Single swaps in a nanobody directed at an HTH arsR-type domain

The target was an HTH arsR-type domain-containing protein from Propionibacteriales, with the sequence: MPRIIRPDPVPPMSVTIATRVFASEVLVGLIRYYGQNPGSQTEAAAALDLTTQLVSSNTRLLIDAGVVVEQEKGSGRRGGKYAVDKQRVRELADALLRYSLGE

The starting nanobody, numbered sequentially along its chain, was: QVQLVESGGGLVQAGGSLRLSCAASESTARIVAFGWFRQAPGPEREFVATILKIGDITYYRNSVKGRFTISRDNAKNTVYLQMNNMKPEDTAVYYCAASRTGPDFSPSSYDYWGQGTQVTVSS

Co-folded model of the target and the binder:
Amino acid sequence: MPRIIRPDPVPPMSVTIATRVFASEVLVGLIRYYGQNPGSQTEAAAALDLTTQLVSSNTRLLIDAGVVVEQEKGSGRRGGKYAVDKQRVRELADALLRYSLGE
Amino acid sequence: QVQLVESGGGLVQAGGSLRLSCAASESTARIVAFGWFRQAPGPEREFVATILKIGDITYYRNSVKGRFTISRDNAKNTVYLQMNNMKPEDTAVYYCAASRTGPDFSPSSYDYWGQGTQVTVSS
Repeated sequence: MPRIIRPDPVPPMSVTIATRVFASEVLVGLIRYYGQNPGSQTEAAAALDLTTQLVSSNTRLLIDAGVVVEQEKGSGRRGGKYAVDKQRVRELADALLRYSLGE
Repeated sequence: QVQLVESGGGLVQAGGSLRLSCAASESTARIVAFGWFRQAPGPEREFVATILKIGDITYYRNSVKGRFTISRDNAKNTVYLQMNNMKPEDTAVYYCAASRTGPDFSPSSYDYWGQGTQVTVSS
């Protein structure tokens, strides 16, 4: 699949991460939700009217980017508590903005 | 805290191939990227390759692009560096590294380091 195209030069790695983190309304909505309401993926799915499958995959992406942190394992059933590292979100947004503007 | 252990170093003839492995300990520490660096006698550590956990997106030093491939196996918590068509200038101690933030190409943006494994390429 030769559809993945990258500019030359490639942007800094923080910018690349930011383009994936802020890529959709679902991702931004989950960041906002977990930032205001640390809690489970099931709670986020209900609150945002999204499927649990969609929330699970997008939450994983946010964890891989260091934006969402699982604070509690709870009883280990499904009881993870997901929250946002707000400083990390600001770092990524700032990197994206500075790079985009040539700063 | 993440512990990183490299293996797979050794002696290889020019034109040969070698595969390095880096086993990462299980940890609650946030890691967003893994990288390989190398250090020849005297000079500072130089960037070789990085892989982001998000999308397995890769970056390479120009002199190794097309010859080296970084990859990872999430299930084994292991990062690899496949080195093909090796040259004497590839001789170095190779280090595995991990970054909490999303690194640039500088060693200073990596937070955890392995002990290193020697790679020697004979003419």

All structures and binding outcomes described here came from computational prediction rather than measurement.

Were the binder to take on p.Leu52Tyr, the predicted result would be a large loss of binding against the starting design, which served as the reference. In CDR2, Leu52 lay against Met13 and Ile17, two hydrophobic residues one turn apart on a target helix. The tyrosine design could not be placed reliably on the target, perhaps because a long, rigid phenol fitted poorly where a branched aliphatic chain had been.

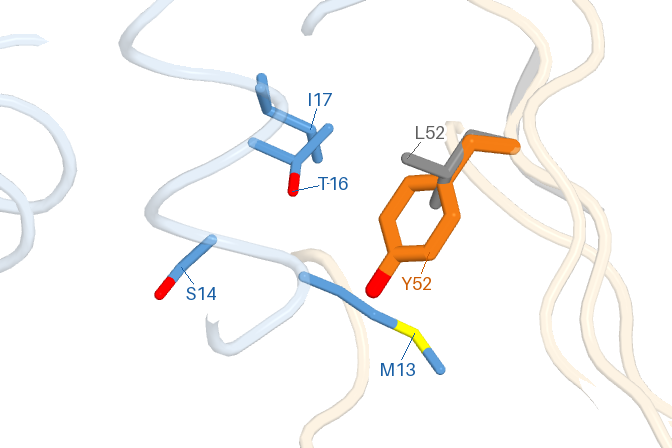
The p.Leu52Tyr swap overlaid on the reference pose, with the old side chain gray, the new one orange and target Met13, Ser14, Thr16 and Ile17 blue. The close-ups each come from a single predicted structure, whose polar contacts are dashed; the description keeps to bonds found in a majority of the models.

For the p.Leu52His design, predicted affinity declined steeply. Histidine offered a smaller ring than tyrosine, but still a flat, polar one, and no dependable arrangement emerged to replace leucine's contacts with target Met13 and Ile17.

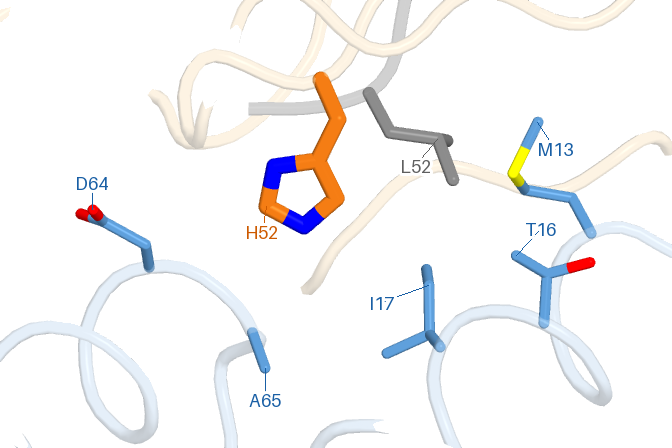
The p.Leu52His swap with target Met13, Thr16, Ile17, Asp64 and Ala65.

Relative to the reference, p.Thr50Leu made the modelled interaction weaker. This CDR2 position touched target Met13 with either side chain, and binder Lys53 gained a salt bridge to target Asp64. However, binder Leu52 lost its contact with Met13, as did binder Tyr59 with target Val10. The larger leucine may have displaced its neighbours.

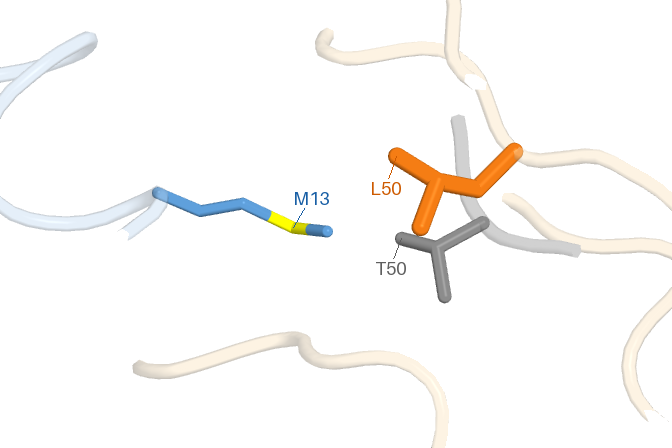
The p.Thr50Leu swap beside target Met13.

Regarding the target, the p.Leu52Asn design was predicted to be a far worse binder than the reference. Asparagine is close to leucine in size, yet the position of the binder became uncertain. Bulk alone therefore seemed an insufficient explanation at this site, where an amide would be a poor partner for target Met13 and Ile17.

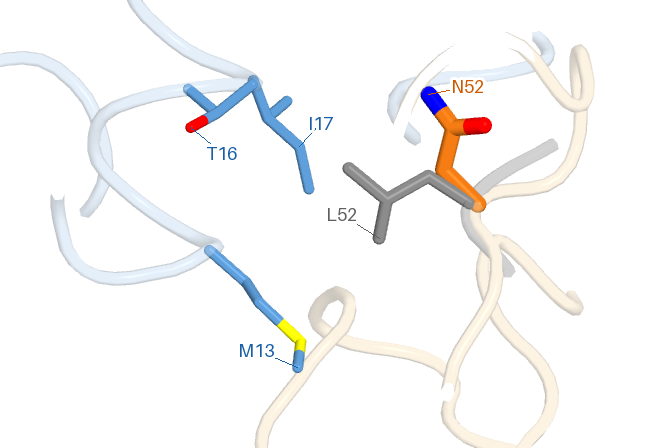
The p.Leu52Asn swap overlaid on the reference pose, with target Met13, Thr16 and Ile17.

With p.Val32Ala, computed binding came out much weaker than for the reference. Val32 in CDR1 had rested against Ala65 on a second target helix, and the shortened design had no well-defined binding mode. Valine's two methyl groups were probably needed to reach so small a partner.

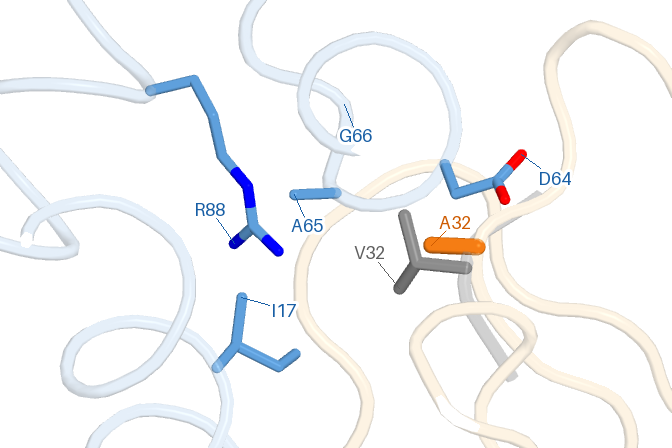
The p.Val32Ala swap with target Ile17, Asp64, Ala65, Gly66 and Arg88.

Under p.Val32Ser, predicted binding deteriorated versus the reference. Serine gave up the contact with target Ala65 and only grazed Asp64, although binder Tyr59 gained a hydrogen bond to the backbone of target Pro11. Both small replacements thus suggested a need for valine's bulk, but the contacts did not explain why serine cost less than alanine.

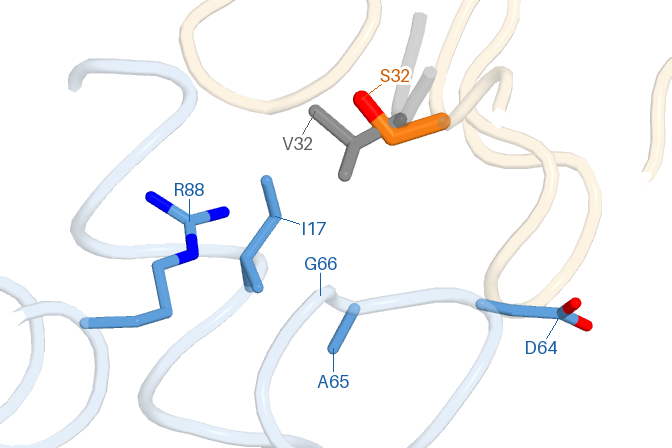
The p.Val32Ser swap with target Ile17, Asp64, Ala65, Gly66 and Arg88.

Were the binder to carry p.Tyr59Met, the expected result would be a severe loss of binding. Tyr59 in CDR2 bridged a target loop and helix, hydrogen bonding to Arg6 and Thr16 while lying against Arg6, Val10 and Met13. The methionine design yielded no trustworthy complex, plausibly because a flexible thioether supplied neither the broad ring nor the hydroxyl.

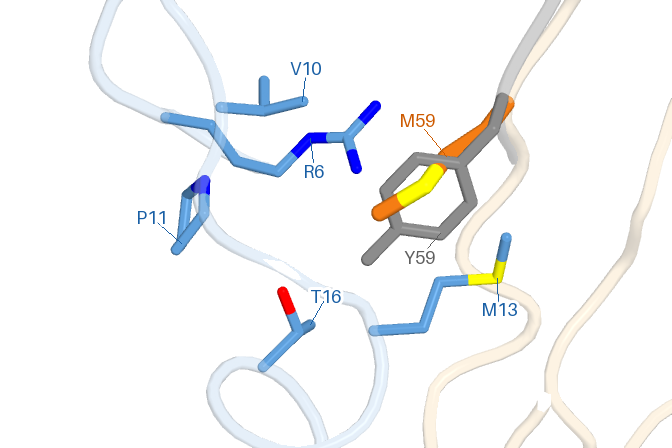
The p.Tyr59Met swap with target Arg6, Val10, Pro11, Met13 and Thr16.

For the p.Ile57Gly design, modelled affinity fell sharply. Ile57 in CDR2 had covered target Thr16 and Arg20, and without it the binder could not be positioned with any certainty. Glycine removed that nonpolar surface and may also have loosened the loop.

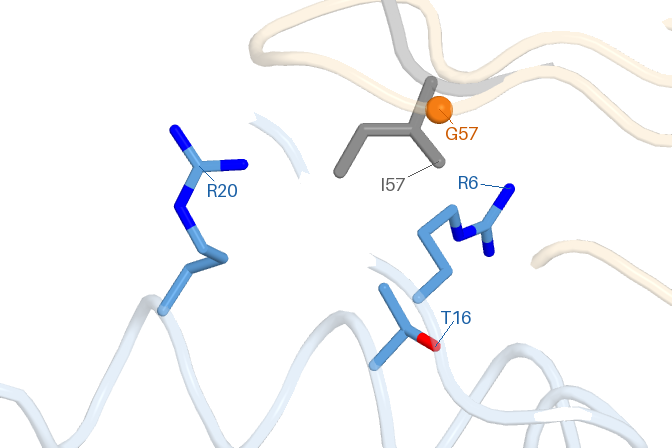
The p.Ile57Gly swap overlaid on the reference pose, with target Arg6, Thr16 and Arg20.

Relative to the reference, p.Leu52Gln made the predicted interaction far weaker. The longer, more flexible amide again left the binding geometry unresolved. Taken together, the swaps at this position suggested that target Met13 and Ile17 were best met by a compact, wholly nonpolar side chain.

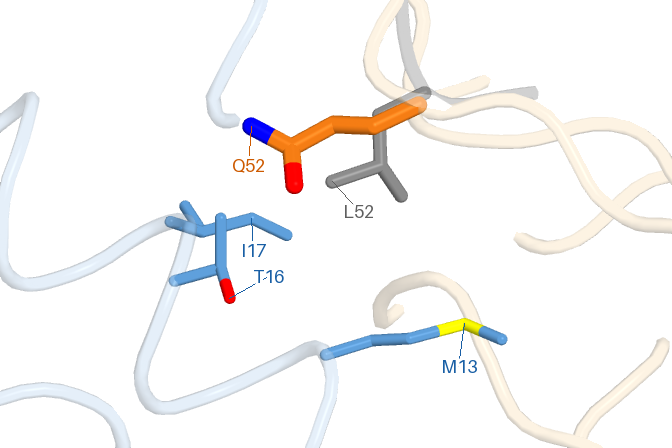
The p.Leu52Gln swap overlaid on the reference pose, with target Met13, Thr16 and Ile17.

Regarding the target, the p.Gly55Glu design was predicted to be a better binder than the reference. Gly55 in CDR2 had scarcely reached target Arg20, whereas glutamate lay along that side chain and formed a salt bridge with it. This pairing of opposite charges apparently outweighed the loss of contact between binder Leu52 and target Met13. The design became the new reference, and Glu55 was carried forward.

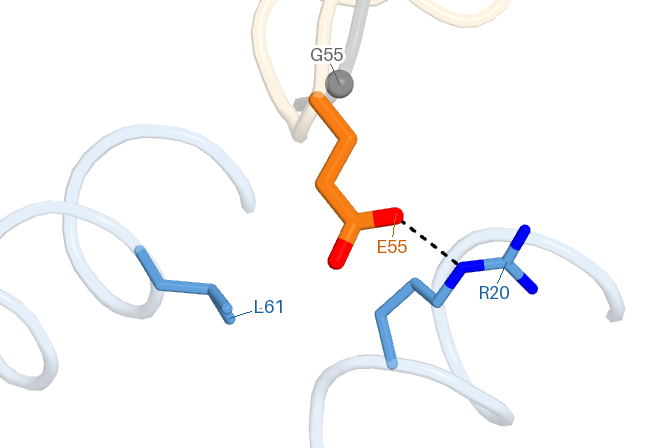
The p.Gly55Glu swap with target Arg20 and Leu61.

With p.Tyr59Leu, computed binding came out weaker than for the new reference. Leucine retained only the contact with target Met13, giving up both hydrogen bonds and the packing against Arg6 and Val10. Binder Leu52 regained Met13, but Pro103 and Phe105 in CDR3 lost it, and binder Glu55 lay less closely along target Arg20. As with methionine, hydrophobicity alone seemed unable to replace tyrosine.

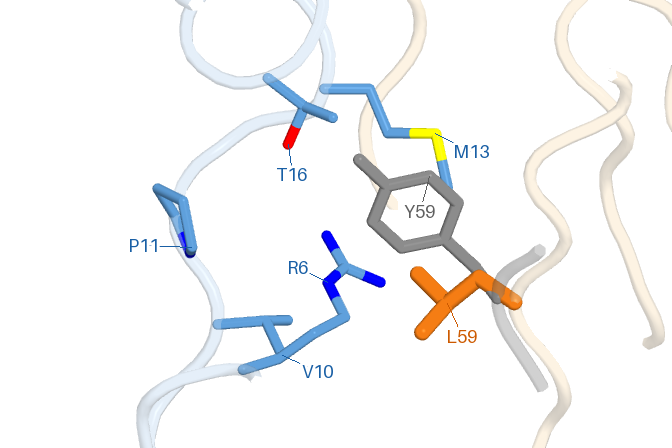
The p.Tyr59Leu swap with target Arg6, Val10, Pro11, Met13 and Thr16.

Under p.Lys53Asn, predicted binding deteriorated greatly versus the reference. Lys53 in CDR2 had lain against target Asp64, and the asparagine design found no reliable placement. Lysine's reach and its positive charge near the aspartate may both have mattered, although the reference showed no salt bridge between them.

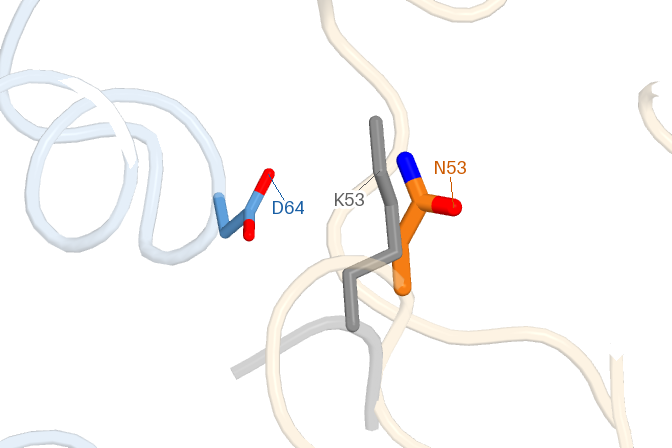
The p.Lys53Asn swap overlaid on the reference pose, with target Asp64.

Were the binder to take on p.Ile57Glu, the predicted result would be a loss of binding. Glutamate exchanged isoleucine's contact with target Thr16 for salt bridges to Arg6 and Arg20. Binder Gly102 also gained a backbone hydrogen bond to target Ser14, and binder Leu52 recovered Met13. Against this, binder Pro103 lost Met13 and Glu55 lost its packing along Arg20. Considered with the glycine result, this implied that covering Thr16 was worth more than added charge pairs, particularly as Glu55 already engaged Arg20.

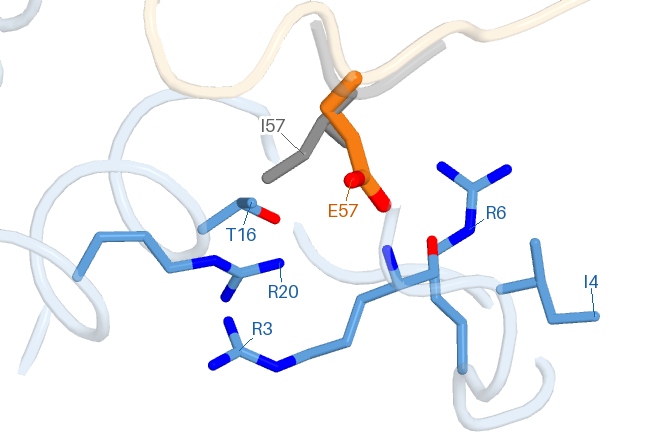
The p.Ile57Glu swap with target Arg3, Ile4, Arg6, Thr16 and Arg20.

For the p.Glu55Trp design, expected affinity declined. Tryptophan lay against target Arg20 and reached Leu61 as well, but could not form the salt bridge. Since glutamate had now outperformed both glycine and tryptophan, its advantage probably came from charge more than from filling space.

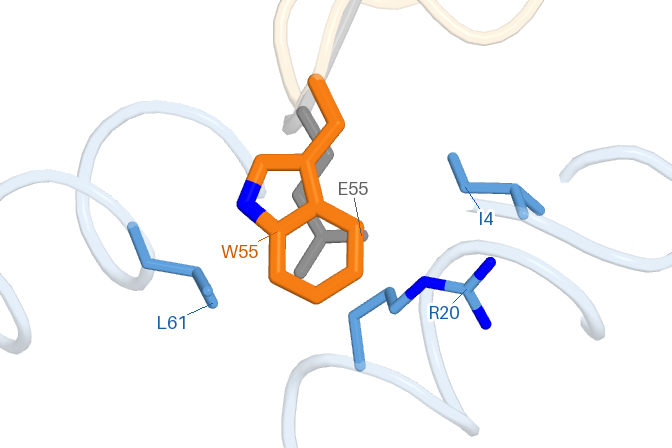
The p.Glu55Trp swap with target Ile4, Arg20 and Leu61.

Relative to the reference, p.Tyr59Glu made the modelled interaction weaker. Glutamate formed a salt bridge with target Arg6 and still touched Val10, but no longer engaged Thr16 or Met13. Elsewhere in the binder, Leu52 regained Met13, while Pro103 lost it, Thr58 lost its backbone hydrogen bond to Arg6, and Glu55 lost its packing along Arg20. Each replacement seemed to offer only part of tyrosine's combined polar and nonpolar character, though the contacts left unexplained why methionine had fared especially poorly.

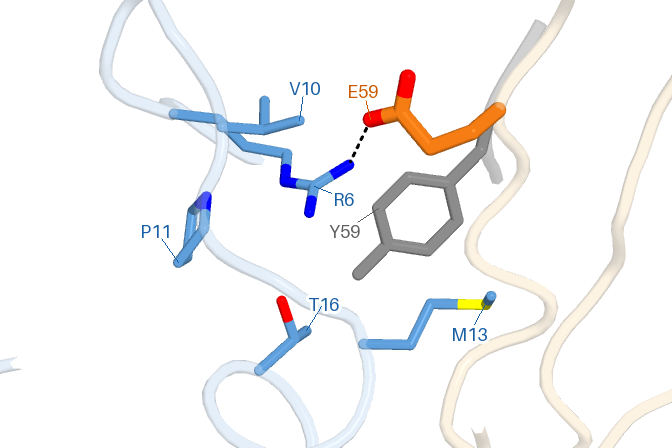
The p.Tyr59Glu swap with target Arg6, Val10, Pro11, Met13 and Thr16.

Regarding the target, the p.Gly102Ala design was predicted to be a better binder than the reference. Gly102 in CDR3 had only brushed target Arg88. Alanine settled against Met13 and made a backbone-to-backbone hydrogen bond with Ser14, while binder Leu52 recovered its own contact with Met13. The added methyl group probably extended the nonpolar cover of the methionine and may have steadied the loop. This swap was retained.

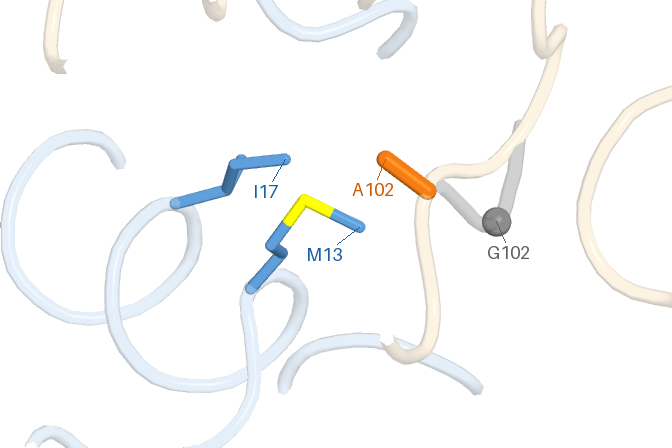
The p.Gly102Ala swap with target Met13 and Ile17.

The best design overall combined p.Gly55Glu and p.Gly102Ala. It was predicted to bind far better than the starting nanobody, with a confidently modelled interface, and its sequence was: QVQLVESGGGLVQAGGSLRLSCAASESTARIVAFGWFRQAPGPEREFVATILKIEDITYYRNSVKGRFTISRDNAKNTVYLQMNNMKPEDTAVYYCAASRTAPDFSPSSYDYWGQGTQVTVSS

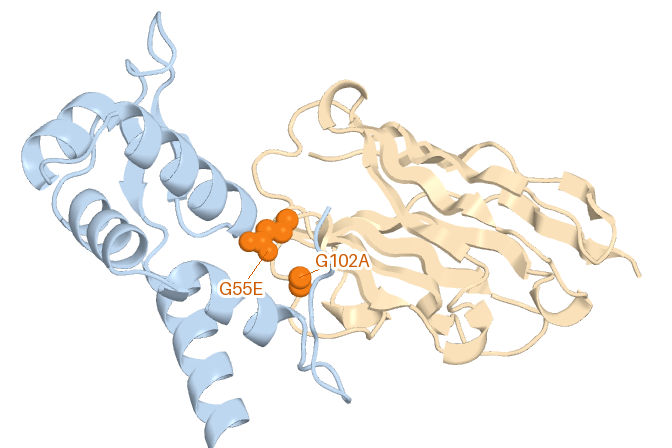
The whole final complex, with the target pale blue, the binder pale orange and the side chains of Glu55 and Ala102 as orange spheres.

Overall, the predictions favored a binder that enclosed target Met13 with close-fitting side chains, here Thr50, Leu52, Tyr59, Ala102 and Phe105. Within the binder, they favored leucine at 52 against target Met13 and Ile17, and tyrosine at 59 to combine packing with hydrogen bonds to target Arg6 and Thr16. Branched nonpolar residues were preferred at 32 and 57, facing target Ala65 and Thr16 respectively. Charged residues suited two sites, with lysine at 53 beside target Asp64 and glutamate at 55 paired with target Arg20. Binder Arg30, Ile54, Thr58 and Thr101 also contributed contacts, but were never varied.

The predictions disfavored rings or amides at 52, smaller residues at 32, asparagine at 53, glycine at 57, and extra bulk at 50 or in place of Glu55. They also argued against placing glutamate at 57 or 59, where new salt bridges to the target's arginines displaced existing contacts. The favored swaps instead gave side chains to two glycines that had made little contact, matching a negative charge to target Arg20 and a small nonpolar group to target Met13.